Engineer: What surface does this binder cover on its target, an SDR family oxidoreductase from the Terrabacteria group?

Target sequence, possibly one domain of the protein: MSSLAGRVVLVTGAGGGIGSAVARTVVAQGGHVLIHDLADSALEPLAQELGDSATTFVADLTDLAAVKRLWDEAWAAKGQVDVLVNNAGAYPPAPLGAPLDEWLAVWDFSLDLHLKAPAVLCREAVSAYSARADGGIIINLASRAAFRGEDPEYWHYAAAKAGVVAMTRTIARQYGRQGVTAFAIAPGYVDTNLNRHFRDTVGVAVAAQQTGLGEVAQPQDVANIIAFLASGQARHATGTTIDVNGASYVR

Starting binder, a 63-residue minibinder: MTKEEKKAMLKDYTAYFRHVARKQKKTKSKEEVKEIIKKWMKRMEIKDEKHIKNILKLVDDLF

Here is the predicted structure of the unmutated complex.
Amino acid sequence: MSSLAGRVVLVTGAGGGIGSAVARTVVAQGGHVLIHDLADSALEPLAQELGDSATTFVADLTDLAAVKRLWDEAWAAKGQVDVLVNNAGAYPPAPLGAPLDEWLAVWDFSLDLHLKAPAVLCREAVSAYSARADGGIIINLASRAAFRGEDPEYWHYAAAKAGVVAMTRTIARQYGRQGVTAFAIAPGYVDTNLNRHFRDTVGVAVAAQQTGLGEVAQPQDVANIIAFLASGQARHATGTTIDVNGASYVR
Amino acid sequence: MTKEEKKAMLKDYTAYFRHVARKQKKTKSKEEVKEIIKKWMKRMEIKDEKHIKNILKLVDDLF
């Protein structure tokens, strides 16, 4: 059974742990993925693995004009983008003791990458989906930080991710009649491939202790939820934010 | 800090410093932008010589 057969899914930041798991899961369920990252080298292993089931795109999402071009190119490649997954992110610290201009430069980066870039892609998606009978699906990666807060260096990240939740709700409420559904995902700590070597130590054990499940989430745990939403089986949950954190934070 | 931990941090800092360089490029020369980024990398305790070289090469490529 191929739950995503005939669907074309755009995944930003697909070279990262969650993004790669999403791409693999979509292809395993019969879909085609349009995979994006900042550089070709981030996508090469994934593109080789997925073969003809993936199409690659390189763009710097903090260049907001390039974000619109990314959408146009992604749509043109298959004539459709049925599901938009806004997953790209980065996590530079902005400690309180930093000079104000440096502190604000991190804020500028975070707002561009985590909020404005998804907003531009959502703008393009809403326009395209509203103009076609089949509509479409938007899935935005927020964060547990949007609700719980985050470590002291990450005000910018928490604020941007809370903005993603609010934007998702607005899109869902205003464009549902036009066939647009929109969801946010709020992961907690996720064990990525880049963290695996040092996260086999005390760090992973501590993170696992903070969860009700006694284990940290894997990229696949997040990807499973995203794939279900991408199937179109959750229409009446539109506007929701789904926490995927092993009950390390509840609300 | 392990080699893998440093690679993960480099990825995030590369994206961040690319953004800084693009913003600063609007009003500053390549040399001025590189000096700003060197100063900010030092304040962020980015000390690995290879990481520093890679980030500064990014600035060269933007100009």

Analyst: It covers a helix and nearby loops, where acidic residues flank a nonpolar patch. The binder's first helix lies across the target's F109 and reaches D60 and D112, while its second meets the target's E102. Every structure and binding change here is a computational prediction, not an observation.

Engineer: With the start as our working design, should I expect W40Y to leave binding intact, or alter it?

Analyst: Leave it intact, by prediction. In the binder's second helix, W40 hydrogen-bonds to the target's E102 and rests against E102 and A105. Tyrosine keeps the E102 packing and bonds to the neighbouring D101 instead, apparently an even trade. We keep W40.

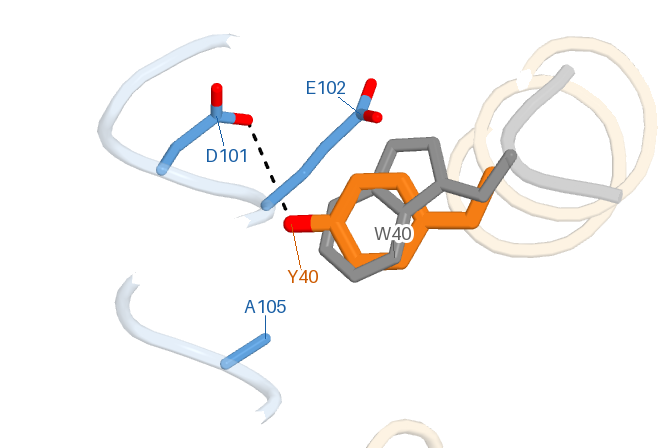
W40Y beside target D101, E102 and A105, with the old side chain gray, the new one orange and target residues blue. Throughout, dashed lines are the polar contacts of just the one model drawn; the text counts only contacts that most of the models share.

Engineer: Is binding impaired by D12I?

Analyst: Yes, it is predicted to be. D12, in the first helix, touches the target's A90 and hydrogen-bonds to the backbone of Y91. Isoleucine contacts A90 and L194, and the binder's R22 gains contact with target D63, but the backbone bond is gone. That polar link seems worth more than the added packing, so D12 stays.

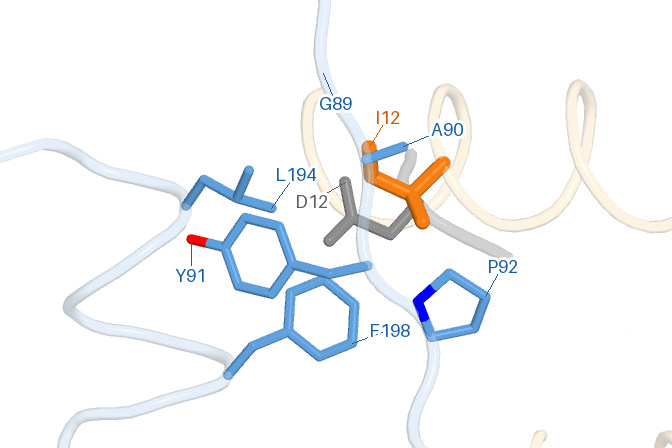
D12I with target G89, A90, Y91, P92, L194 and F198.

Engineer: Should the W40R mutant bind worse than the working design?

Analyst: No, about the same in the model. Arginine gives up tryptophan's hydrogen bond and its contact with target A105, but still lies against E102 and forms a salt bridge with D101. An aromatic ring is apparently optional here, though the change isn't adopted.

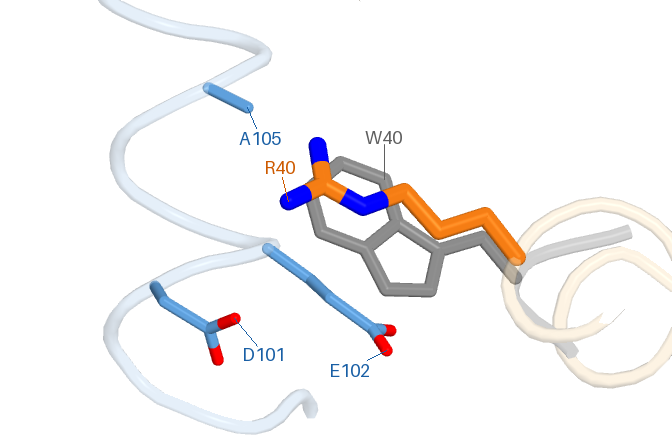
W40R with target D101, E102 and A105.

Engineer: What should I expect from H19E?

Analyst: Much weaker predicted binding. The first helix's H19 nestles against the target's T62, D108 and F109 and hydrogen-bonds to D112. The mutant has no reliable placement, so its contacts are unknown, but a negative charge between two aspartates is plausibly repelled.

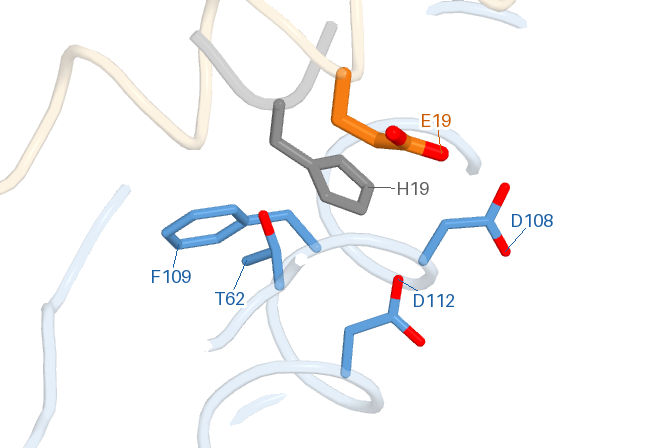
H19E with target T62, D108, F109 and D112.

Engineer: Does R18E/H19Y impair binding?

Analyst: Yes, the prediction is worse, and the binding arrangement is uncertain. R18 normally forms a salt bridge with the target's D60, which glutamate would be likely to repel. Tyrosine may also be too large for H19's spot. The effects can't be separated, and neither change is kept.

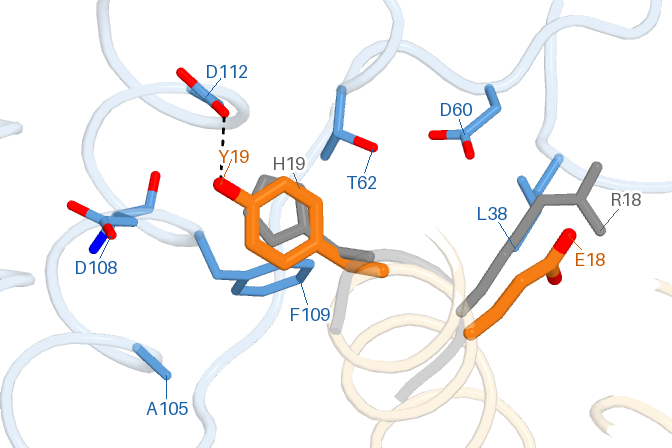
R18E/H19Y with target L38, D60, T62, A105, D108, F109 and D112.

Engineer: Would the R22N mutant bind worse than the working design?

Analyst: Yes, far worse, as modelled. From the first helix, R22 makes a salt bridge with the target's D60 and a hydrogen bond to T62. The mutant can't be positioned with confidence. Asparagine probably lacks both the reach and the charge for that job.

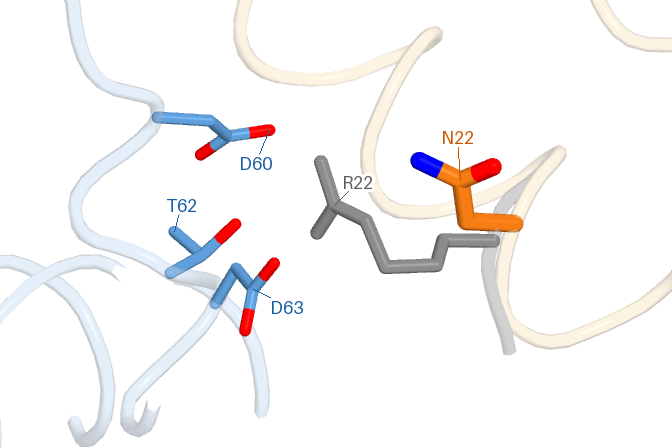
R22N with target D60, T62 and D63.

Engineer: Should W40K leave binding intact?

Analyst: No, a large loss is predicted, with no dependable pose to inspect. Charge alone can't explain it, since arginine is tolerated. Tryptophan, tyrosine and arginine all have flat, hydrogen-bonding ends that can lie against the target's E102, whereas lysine doesn't, but that reason is only an inference.

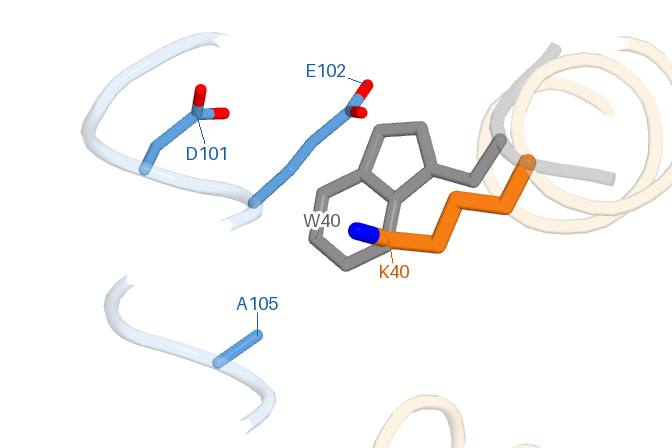
W40K with target D101, E102 and A105.

Engineer: Is binding impaired by H19Q?

Analyst: Yes, severely in the prediction, and the mutant's position is again unresolved. Glutamine is neutral and can donate hydrogen bonds, so avoiding a negative charge isn't enough. Histidine's compact ring may be what fits against the target's F109 while reaching D112. H19 remains.

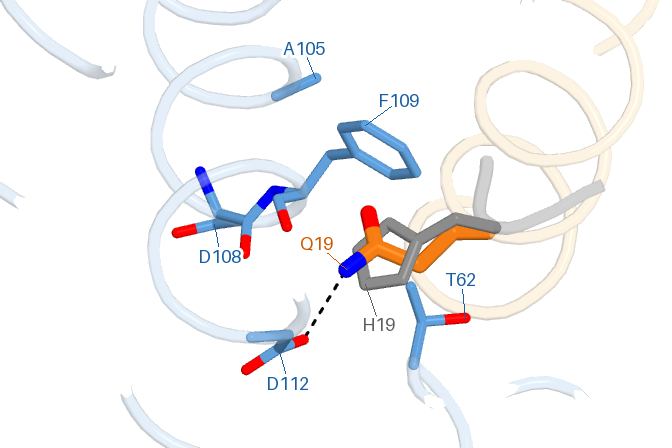
H19Q with target T62, A105, D108, F109 and D112.

Engineer: Should the K11R/W40I mutant bind worse than the working design?

Analyst: Yes, it is expected to. Position 11, in the first helix, only grazes the target: G15 and G16 as lysine, or G15, D37 and A42 as arginine. Isoleucine at 40 still touches target E102 but loses A105 and cannot hydrogen-bond. That fits the pattern at 40, although K11R could contribute. Both are dropped.

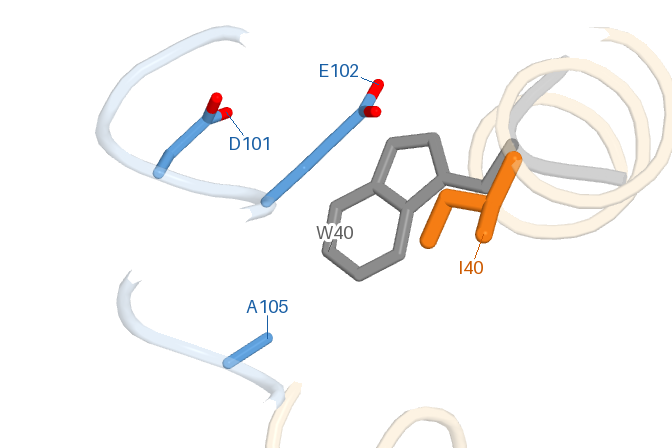
W40I with target D101, E102 and A105.

Engineer: Should I expect E5S/A15Y to alter binding?

Analyst: Yes, for the better, according to the model. Both sit in the first helix. Serine merely brushes the target's F198, which E5 packs against. A15 touches only target F109, whereas tyrosine spreads across L38, T62, F109 and L113 and hydrogen-bonds to the backbone of L61. Filling that largely nonpolar space is a plausible reason, though neither change is tested alone. This becomes the working design.

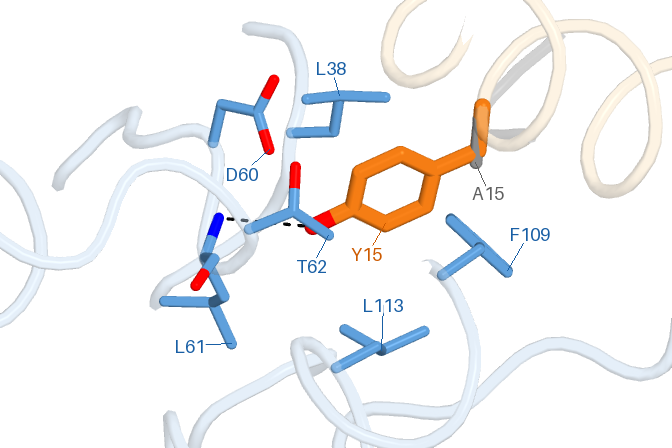
A15Y with target L38, D60, L61, T62, F109 and L113.

Engineer: Does R43H impair binding?

Analyst: Yes, the computed loss is large. R43, in the second helix, lies against the target's P99 and E102 and forms a salt bridge with E102. No trustworthy pose emerges for the mutant. Histidine is shorter and mostly uncharged, so it probably cannot sustain that pairing. We keep R43.

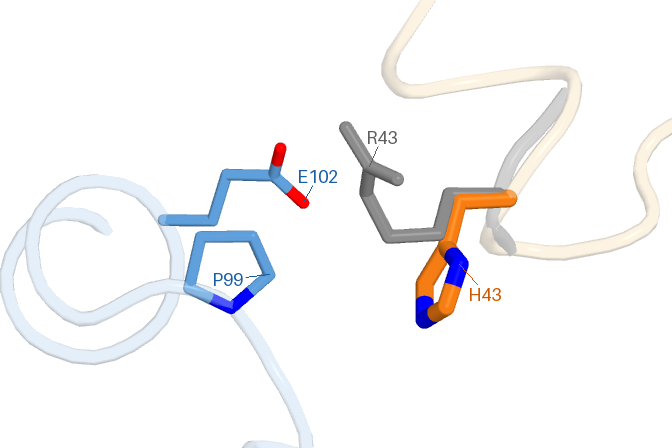
R43H, laid onto the earlier design's pose, with target P99 and E102.

Engineer: Would the Y13L mutant bind worse than the working design?

Analyst: No, it is predicted to bind better. Y13, in the first helix, presses on the target's P92 and P93, while leucine hardly reaches them. Meanwhile the binder's Y15 gains packing against target D60. A smaller side chain may let the helix settle more favorably. Y13L joins the working design.

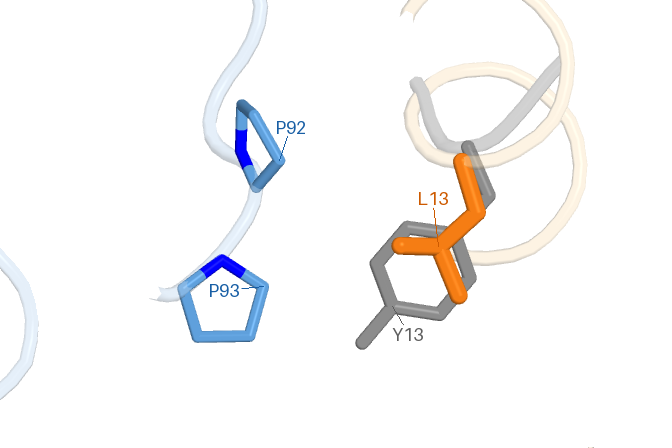
Y13L with target P92 and P93.

Engineer: What should I expect from L13F?

Analyst: A predicted change for the worse. Phenylalanine restores packing on the target's P93, and the binder's K11 gains a salt bridge with target D37. However, the binder's Y15 loses both its packing and its hydrogen bond with target D60. As with tyrosine, a ring at 13 seems to compromise the fit nearby, so L13 stays.

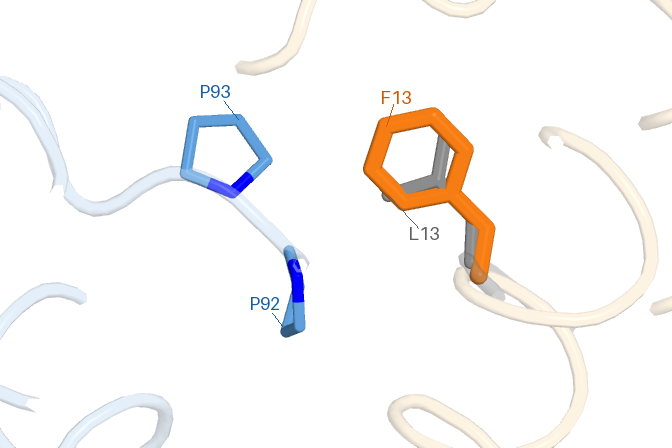
L13F with target P92 and P93.

Engineer: Is binding impaired by M1D?

Analyst: Yes, in the model. M1, at the binder's tip, only skims the target's D200, and aspartate makes no lasting contact. Repulsion from D200 is possible, but such slight contacts don't really explain the result. M1 is retained.

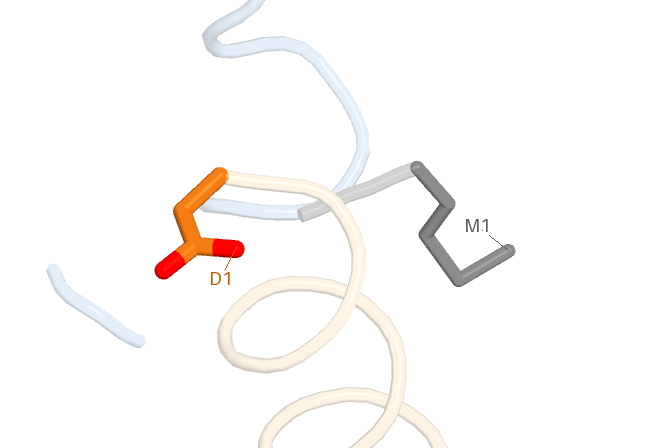
M1D, with the old binder laid onto the new pose and no target residue close enough to draw.

Engineer: Should the M44R mutant bind worse than the working design?

Analyst: No, better, by prediction. M44, in the second helix, has only a glancing contact with the target's P93. Arginine hydrogen-bonds to that proline's backbone and forms a salt bridge with E102. The binder's W40 loses its hydrogen bond to E102, but the new polar links appear to outweigh that. The change is carried forward.

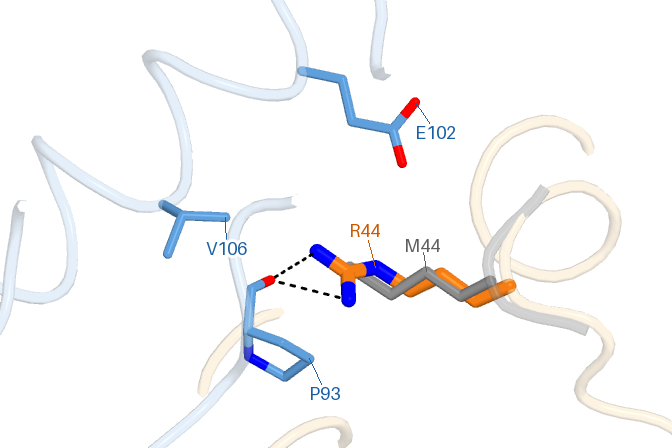
M44R with target P93, E102 and V106.

Engineer: Which design is best overall?

Analyst: The one carrying E5S/Y13L/A15Y/M44R. It is predicted to bind far better than the start, with a confidently modelled interface.

Its sequence: MTKESKKAMLKDLTYYFRHVARKQKKTKSKEEVKEIIKKWMKRREIKDEKHIKNILKLVDDLF

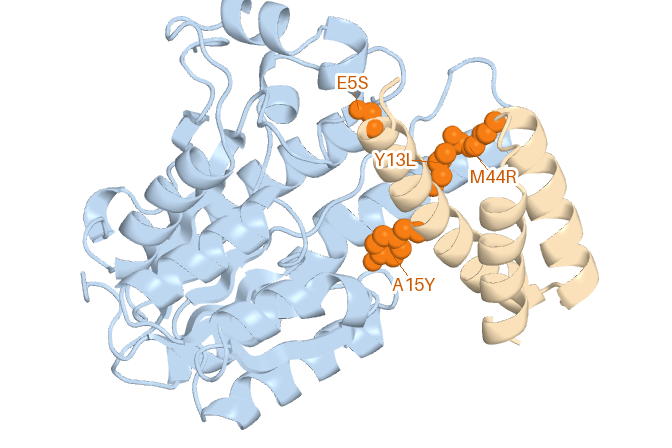
The whole final complex, with the target pale blue, the binder pale orange and side chains that differ from the start as orange spheres.

Engineer: So what does this target want from a binder?

Analyst: The predictions favor aromatic side chains over its nonpolar patch and positive ones at its acidic edges. The binder's Y15 fills the space by target L38, F109 and L113, while Y16, never varied, covers P92, A105, V106 and F109. The binder's R18 and R22 pair with target D60, K23 with D112, and R43 and R44 with E102. Of these, R22 and R43 are each costly to replace alone.

They also favor histidine at binder position 19, and aspartate at 12 to bond with the target's backbone. Position 40 accepts tryptophan, tyrosine or arginine, and 13 does best with leucine. In the final model, the binder's M1 and S5 meet target D200.

They count against acidic residues facing the target's aspartates, shorter replacements for the arginines at 22 and 43, lysine at 40, and an aromatic ring at 13, where closer contact comes with weaker predicted binding.